Swapping residues in a nanobody against a YdhG-like protein

The target, a YdhG-like domain-containing protein from Bacteroidota: MAKKTLVNAETEKDVHAFVETVQNEKRKADAKILLEVFKEVTGKEAKMWGKNMIGYGKYSYQRKNGDEFEWFRTGFSPAKAHMSLYMTYDVNTETELLNNLGKHKTGKGCLYVKSLSDVDMNILKQLIEKSYQLKR

The starting binder, a nanobody of 118 residues: QVQLVESGGGLVQPGGSLRLSCAASGFTLKHYIMIWVRQAPGKGPEWIAYIYKSVVILRDDSTKGRFTISRDNAKNTLYLQMTSLKPEDTALYYCARYNNVPSTSGYRGPGTQVTVSS

Folding the sequences together gives this model.
């Protein structure tokens, strides 16, 4: 089976230039911090994926039709209303960590925070590490 | 016990310089996002700068080019170097762990007063 390119595939766009485009100053500052946090936890360099996602690491997966695709293992995106943290698995299974994280919301594979000031950094790092290390 | 204690404030003339210190105990500064905040009488808290590992972020509007944040890991101490001080810099200055700003918890210090006046 041949690999296919997703709409939101990895790009060669400059991550730091993208972060500078964030208009909300607090969100931009948090994004600059997250670049270092994800690098520290994953040991990987940030890469742009799609238009607005910053991803770390890579894995391949196969859809039912046999086509293979690539995705980042963990990452984030500075969105208008919140910081999106892409855990790429159902983060709600991490009940203990989430109970100690601080203010957040969850989606199926996403963690949403308004500001890094709302969360415990050590807990956040543990969530990122689990996301990165997950077998796929 | 987590504790932060600021020092180095005082009365200074416009154009002067001060270096504020924030001594931390009970935790290792470099593992946390640390922030300097100021609050003038009757006004809300105003962040100035924060630091995490090698990442330094300074607020660009009223403090641009005049304030520098740094950290001495051996002394577990955070610094705010202020130059070209103006009367509008008059405020209570305190350091904090980012997740508790503004706060009365043990994650911020009591502050040090900076007064810039002729």
């Amino acid at each position: 089976m041949a690999k296919k390119t997703l709409v939101n595939a990895e790009t060669e766009k400059d991550v730091h230039a993208f972060v500078e485009t964030v208009q909300n100053e607090k969100r931009k500052a948090d994004a600059k911090i997250l670049l270092e946090v994800f690098k520290e936890v994953t040991g990987k360099e940030a890469k742009m994926w799609g238009k607005n996602m910053i991803g770390y690491g890579k894995y391949s997966y196969q859809r039912k039709n046999g086509d293979e695709f690539e995705w980042f293992r963990t990452g984030f995106s500075p969105a208008k209303a919140h910081m999106s943290l892409y855990m790429t698995y159902d983060v709600n299974t991490e009940t203990e960590l989430l109970n100690n994280l601080g203010k957040h919301k969850t989606g199926k594979g996403c963690l949403y925070v308004k500001s890094l000031s709302d969360v415990d950094m050590n807990i956040l790092k543990q969530l990122i590490e689990k996301s990165y290390q997950l077998k796929r | 016990q987590v504790q932060l204690v600021e020092s180095g404030g005082g009365l200074v003339q416009p154009g002067g310089s001060l270096r504020l210190s924030c001594a931390a105990s009970g935790f290792t500064l470099k593992h946390y996002i640390m922030i300097w905040v100021r609050q003038a009488p009757g006004k809300g808290p105003e962040w100035i700068a924060y630091i995490y590992k090698s990442v330094v972020i300074l607020r660009d509007d009223s403090t641009k080019g005049r304030f520098t944040i740094s950290r001495d890991n051996a002394k577990n101490t955070l610094y705010l170097q202020m130059t070209s001080l103006k009367p509008e810099d008059t405020a209570l200055y305190y350091c904090a762990r980012y997740n508790n700003v503004p706060s009365t918890s043990g994650y911020r210090g009591p502050g040090t007063q900076v007064t810039v006046s002729s």

The site combines a helical stretch of the target, Lys26 to Glu40, with a loop and helix running from Ser115 to Lys125. The target's Ile33, Val37, Leu116 and Met121 offer a hydrophobic surface among charged and polar neighbours.

Every structure and outcome here is computed, and none is measured in a lab. Numbering is sequential along each chain and follows no antibody scheme. Residues belong to the binder unless marked as the target's. Each trial alters the template, meaning the best design so far.

1. Tyr98 in CDR3 rests against target Lys26, Leu116 and Ser117 and hydrogen-bonds to target Asp30. Would you keep Tyr98 to Lys or drop it? Drop it; predicted binding suffers badly. No reliable binding pose emerges. Although lysine could in principle pair with an aspartate, its flexible, charged chain is probably a poor substitute for the ring's broad surface.

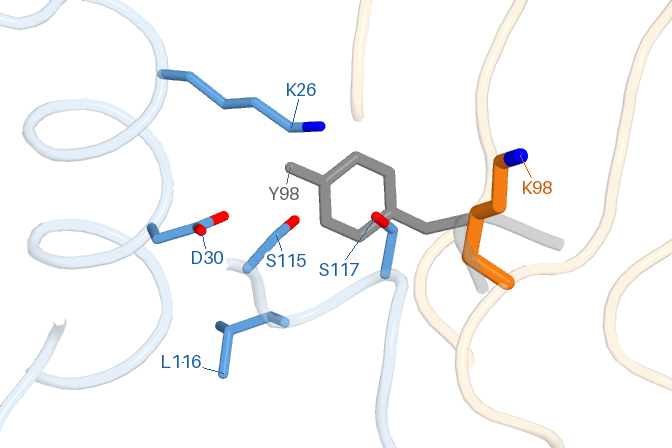
Tyr98 to Lys, with the old side chain in gray, the new one in orange, and target Lys26, Asp30, Leu116 and Ser117 in blue. Dashes in these pictures mark polar contacts in a single prediction; the text counts only contacts that most of the models share.

2. Ser54 in CDR2 grazes target Glu36, while Asn99 in CDR3 brushes target Leu116, Ser117 and Val119. With Ser54 to Asn and Asn99 to Tyr, how would affinity compare? Predicted affinity is roughly unchanged, so the template stays. Asn54 makes no lasting contact, and Tyr99 lies against target Val119 and Asp120. Either the added packing is worth little or the two swaps offset each other.

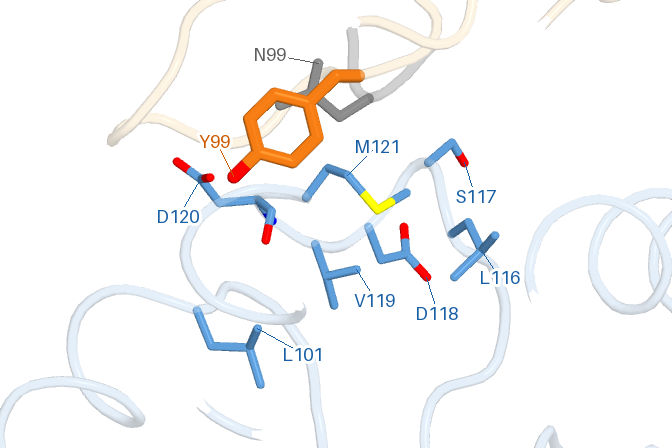
Asn99 to Tyr, shown with target Leu116, Ser117, Val119 and Asp120.

3. Tyr98 offers its hydroxyl to target Asp30, and Asn99 sits loosely by target Leu116, Ser117 and Val119. Does Tyr98 to Phe with Asn99 to Gly improve binding? No, the prediction is a regression. Phe98 retains target Leu116 and Ser117 but loses target Asp30 and Lys26, the latter now met by Tyr50. Gly99 makes only glancing contacts. The missing hydroxyl is a plausible cause, though this trial cannot separate the swaps.

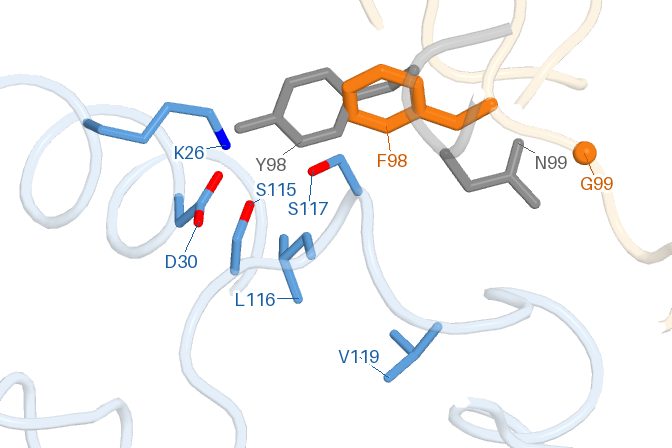
Tyr98 to Phe and Asn99 to Gly, with target Lys26, Asp30, Leu116, Ser117 and Val119.

4. Tyr32 in CDR1 only just reaches target Asn122. Is Tyr32 to His one to keep or drop? Either way; modelled binding hardly shifts, and the template stands. His32 has no stable partner, while Tyr98 adds packing against target Asp30. In this pose, position 32 seems too lightly engaged for a change of ring to matter.

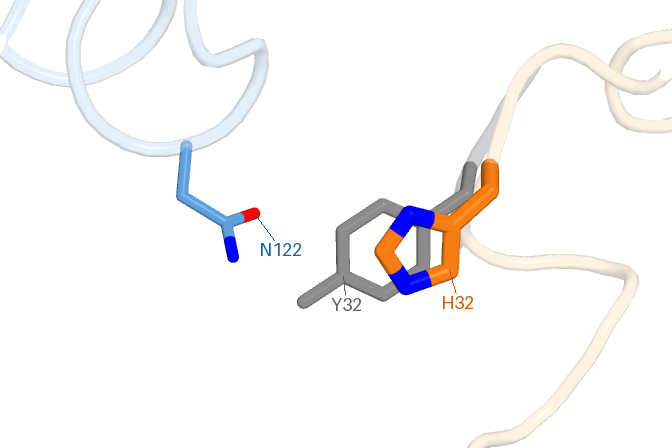
Tyr32 to His, shown with target Asn122.

5. Tyr52 in CDR2 lies across target Ile33, Glu36 and Val37 and hydrogen-bonds to target Glu40 and Lys125. Imagine changing only Tyr52 to His: where would affinity stand? It is predicted to fall far below the template's, and the complex cannot be modelled with confidence. The shorter histidine probably cannot both cover the helix and reach those charged partners.

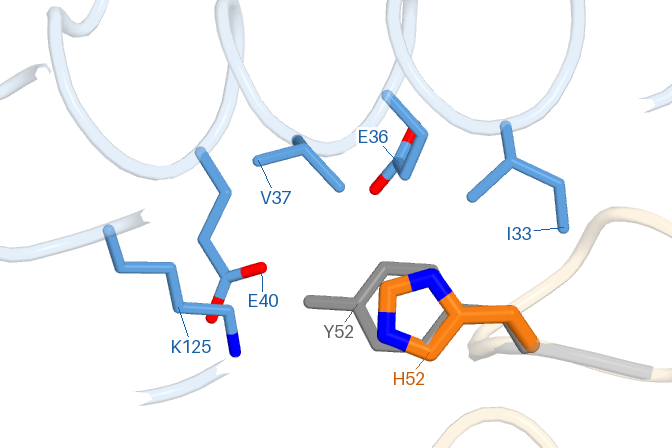
Tyr52 to His, with the variant laid onto the earlier design's pose beside target Ile33, Glu36, Val37, Glu40 and Lys125.

6. Tyr98 spans target Lys26, Asp30, Leu116 and Ser117. Is Tyr98 to Ile an improvement? No, computed binding is weaker. Ile98 keeps only target Ser117, and Tyr50 loses its packing against target Ala29. Hydrophobicity alone appears insufficient here, since a short, branched side chain has neither tyrosine's reach nor its polar tip.

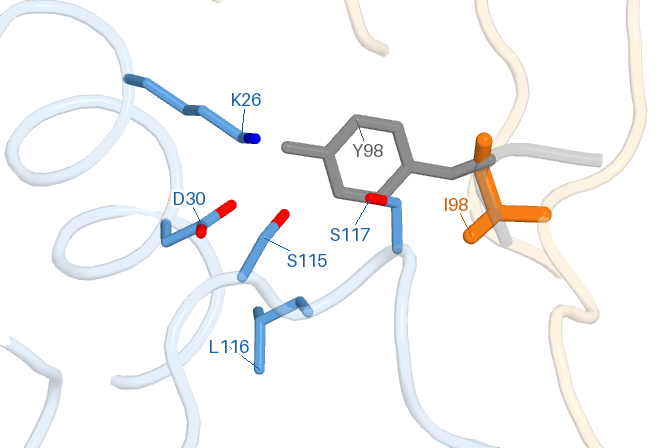
Tyr98 to Ile, among target Lys26, Asp30, Leu116 and Ser117.

7. In CDR2, Lys53 forms a salt bridge with target Glu40, and Ile57 leans on target Ala29, Lys32 and Ile33. Would you keep Lys53 to Tyr together with Ile57 to Gly? Drop the pair; predicted binding is much worse, with no dependable pose to inspect. Stripping away the isoleucine's packing could be responsible, as could placing a bulky ring at position 53.

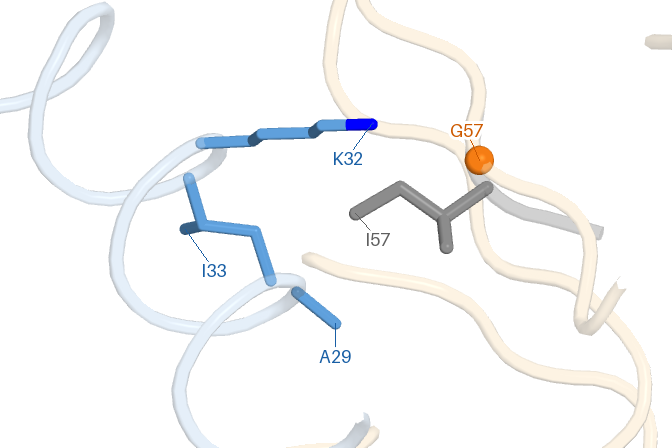
Ile57 to Gly, beside target Ala29, Lys32 and Ile33.

8. Neither Leu29 in CDR1 nor Pro102 in CDR3 consistently touches the target. How would affinity compare after Leu29 to Phe and Pro102 to Ser? Predicted affinity is higher, and this variant becomes the template. The new residues also stay off the target, but Tyr32 now packs against and hydrogen-bonds to target Asp120, which also forms a salt bridge with Arg97. Ile57 loses target Ile33. One or both swaps may act indirectly, by letting the loops settle differently.

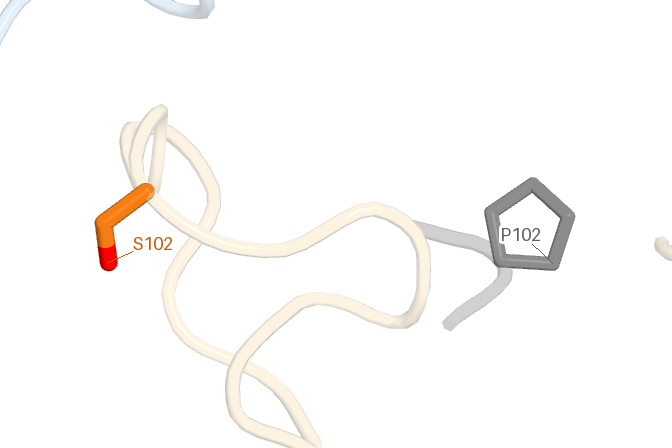
Pro102 to Ser, with the old binder laid onto the new pose and no target residue close enough to draw.

9. In CDR3, Asn99 skims target Leu116, Ser117 and Val119 through Met121, while Ser103 has no regular contact. Does Asn99 to Gly with Ser103 to Arg improve binding? Yes, an improvement is predicted, and both swaps join the template. Gly99 still only skims the surface and Arg103 finds no steady partner, so the contacts do not explain the gain. Gly99 also appears in trial 3, which casts more suspicion on Phe98 there, though the templates differ.

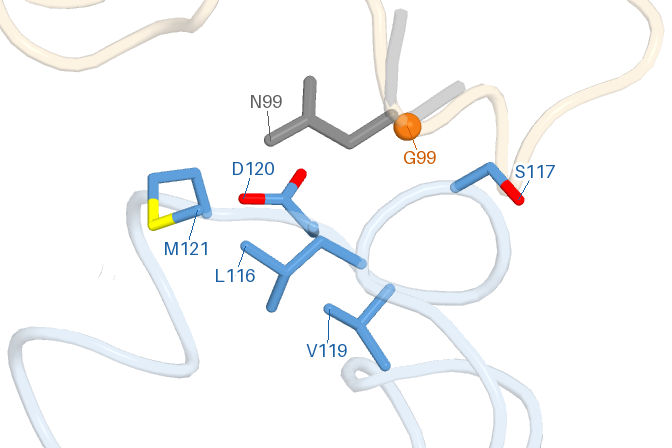
Asn99 to Gly, near target Leu116, Ser117, Val119, Asp120 and Met121.

10. Tyr50 in CDR2 now makes only faint contact with target Ala29 and Asp30. Should Tyr50 to Met be kept or dropped? Drop it; modelled binding falls sharply. Met50 and Ile57 both meet target Ile33, and Tyr98 regains a hydrogen bond to target Asp30. However, His31 loses its bond to target Lys125, and Tyr32 lets go of target Asp120. These scattered changes suggest that the ring at position 50 helps orient the whole binding face.

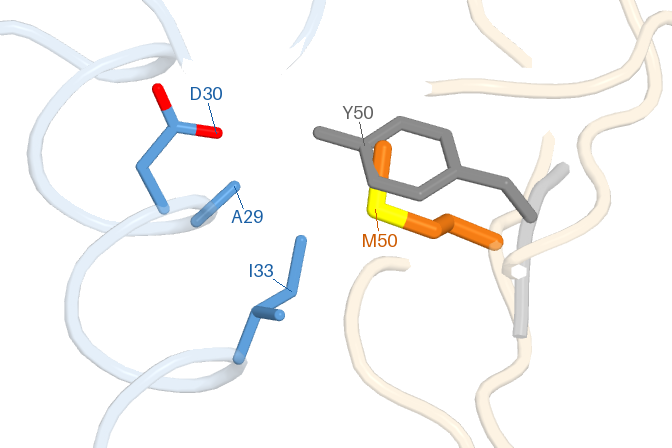
Tyr50 to Met, beside target Ala29, Asp30 and Ile33.

11. His31 in CDR1 hydrogen-bonds to target Lys125, and Val101 in CDR3 sits against target Gly102 and Val119. Picture His31 to Asn with Val101 to Thr: how does affinity compare? It is expected to be comparable, and neither swap is carried forward. Both new residues keep the old partners. Asn31 adds a hydrogen bond to target Asn122, Lys53 packs against target Glu40, and Asn100 bonds backbone to backbone with target Ser117. The new polar contacts may merely repay the cost of displacing water.

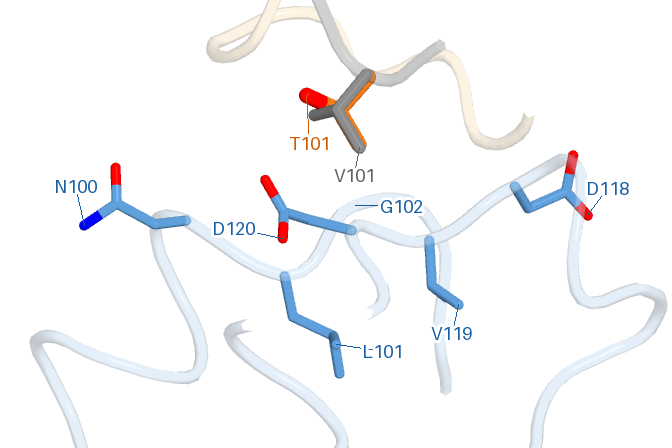
Val101 to Thr, with target Gly102, Asp118, Val119 and Asp120.

12. Tyr32 engages target Asp120 and Asn122, while Tyr52 covers target Ile33, Glu36 and Val37 and bonds to target Glu40 and Lys125. Do Tyr32 to Phe and Tyr52 to Met make a better binder? No, they bring a large predicted regression and leave the pose uncertain. Both hydroxyls disappear, along with one ring, so lost hydrogen bonds and packing are likely causes. Neither swap can be blamed alone.

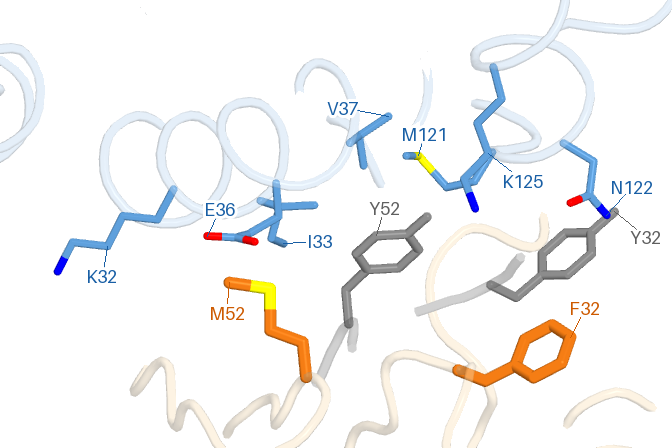
Tyr52 to Met and Tyr32 to Phe, with target Ile33, Glu36, Val37, Asn122 and Lys125.

13. In the current template, Lys53 lies against target Glu36 and forms a salt bridge with it. Would you keep Lys53 to Gly or drop it? Keep it; predicted binding improves, making this the new template. Gly53 scarcely reaches target Glu36, but Ser54 now hydrogen-bonds to that glutamate, and Asn100 gains a backbone bond with target Ser117. Glycine may let CDR2 turn in a way that positions the serine, which could be worth more than an exposed salt bridge.

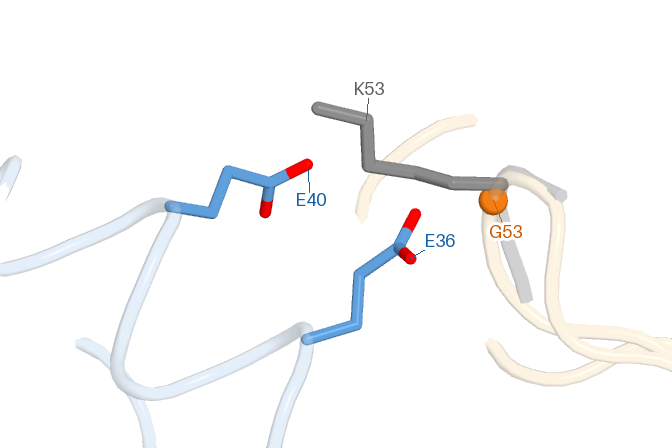
Lys53 to Gly, beside target Glu36 and Glu40.

14. Tyr32 hydrogen-bonds to target Asp120 and nestles against it and target Asn122. If the only difference were Tyr32 to Lys, how would affinity compare? Computed affinity is far lower. Lys32 finds no lasting partner, even though its charge complements aspartate. Tyr50 picks up target Ala29, but His31 loses its bond to target Lys125, and Tyr52 loses its packing on target Glu36 and its bond to target Glu40. The ring, more engaged now than in trial 4, probably helps seat the neighbouring residues too.

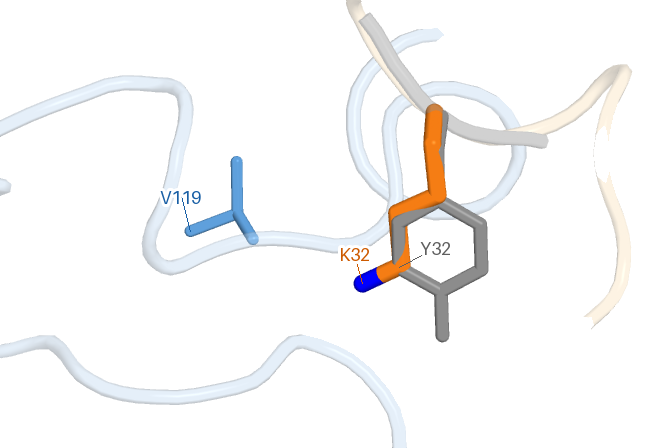
Tyr32 to Lys, with the old binder laid onto the new pose and target Val119 drawn.

15. Tyr52 fits against target Ile33, Glu36, Val37 and Glu40, with hydrogen bonds to target Glu40 and Lys125. Does Tyr52 to Trp improve binding? No, it is predicted to be far worse, and no convincing pose is found. Tryptophan is aromatic but bulkier and has no hydroxyl. Together with the histidine and methionine variants, this suggests a need for tyrosine's particular shape and polar tip.

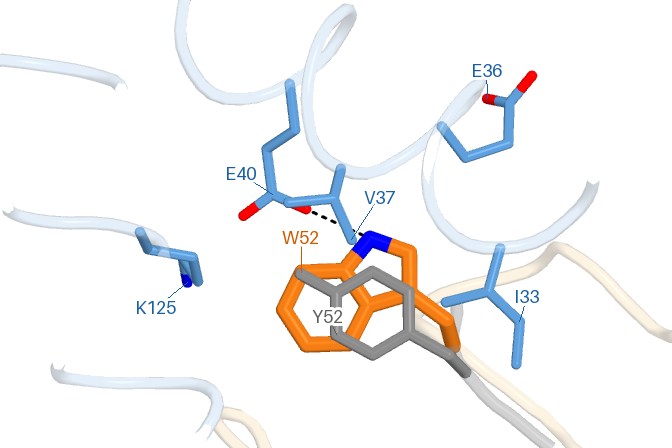
Tyr52 to Trp, among target Ile33, Glu36, Val37, Glu40 and Lys125.

16. The binder's Ile33 in CDR1 presses on the target's Ile33, Leu116 and Met121, and Arg97 in CDR3 pairs with target Asp120. Would you keep Ile33 to Pro with Arg97 to Gly? Drop them; predicted binding suffers. Pro33 retains only target Met121, and Gly97 loses the salt bridge. Tyr98 gains contacts with target Asp30 and Ile33, while the backbone bond from Asn100 moves from target Ser117 to target Val119. The loss could reflect reduced hydrophobic cover, the missing charge pair or both.

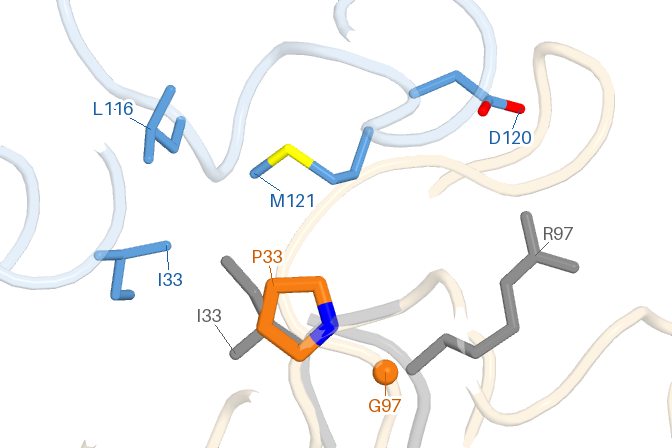
Binder Ile33 to Pro and Arg97 to Gly, with target Ile33, Leu116, Asp120 and Met121.

17. The binder's Ile33 occupies the hydrophobic patch of target Ile33, Leu116 and Met121. How would affinity compare with Ile33 to Met alone? It is predicted to be much lower. Met33 touches the same residues, yet Ser54 loses its bond to target Glu36 and Arg97 its bridge to target Asp120, while Asn100 gains a backbone bond to target Val119. The longer, unbranched chain may nudge the binder enough to disrupt the surrounding polar contacts.

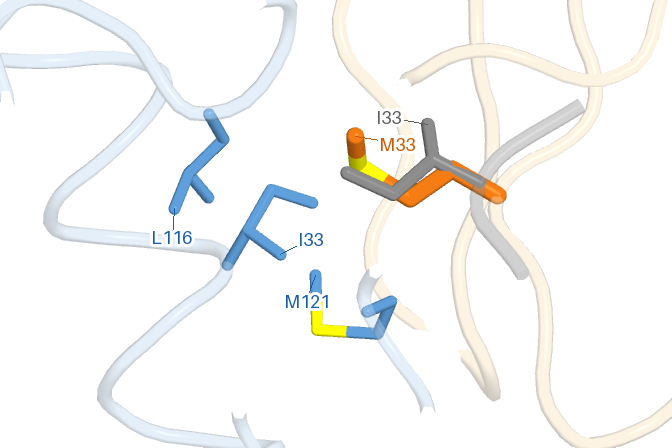
Binder Ile33 to Met, against target Ile33, Leu116 and Met121.

The best design overall comes from trial 13 and is predicted to bind far better than the start. It carries Leu29 to Phe, Lys53 to Gly, Asn99 to Gly, Pro102 to Ser and Ser103 to Arg, and its interface is modelled with confidence.

Its sequence: QVQLVESGGGLVQPGGSLRLSCAASGFTFKHYIMIWVRQAPGKGPEWIAYIYGSVVILRDDSTKGRFTISRDNAKNTLYLQMTSLKPEDTALYYCARYGNVSRTSGYRGPGTQVTVSS

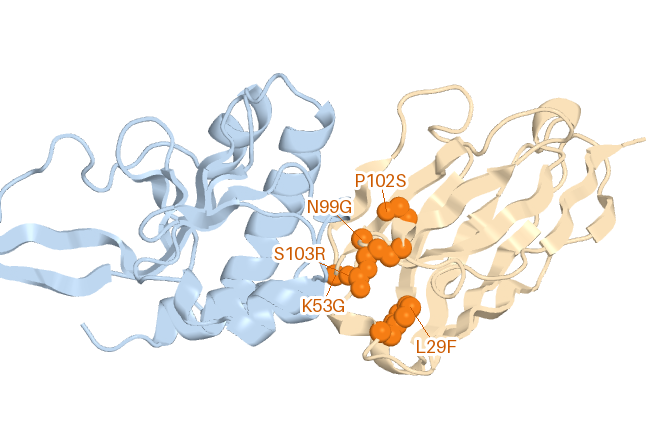
The whole final complex, with the target in pale blue, the binder in pale orange and the side chains that differ from the start as orange spheres.

Against this target, the predictions favor a closely fitted hydrophobic centre with polar contacts around it. Binder position 33 suits isoleucine, which covers target Ile33, Leu116 and Met121. Position 52 suits tyrosine, whose ring lies on the helix while its hydroxyl reaches target Glu40 and Lys125. Tyrosine is also preferred at 50 and 98, even though their contacts vary between templates. Val55 and Ile57 add packing along the helix, but neither is tested alone.

At the edges, the favored design holds target Asp120 with Tyr32 and Arg97, target Glu36 with Ser54, and target Ser117 with the backbone of Asn100. Histidine or asparagine at 31 can bond to target Lys125. Glycine is preferred to lysine at 53, while Phe29 with Ser102, and Gly99 with Arg103, are supported only as pairs.

The predictions argue against lysine at 32 or 98, against replacing the tyrosines at 50, 52 and 98, and against assuming that methionine can stand in for isoleucine at 33. They favor preserving these side chains and adjusting the loop residues around them.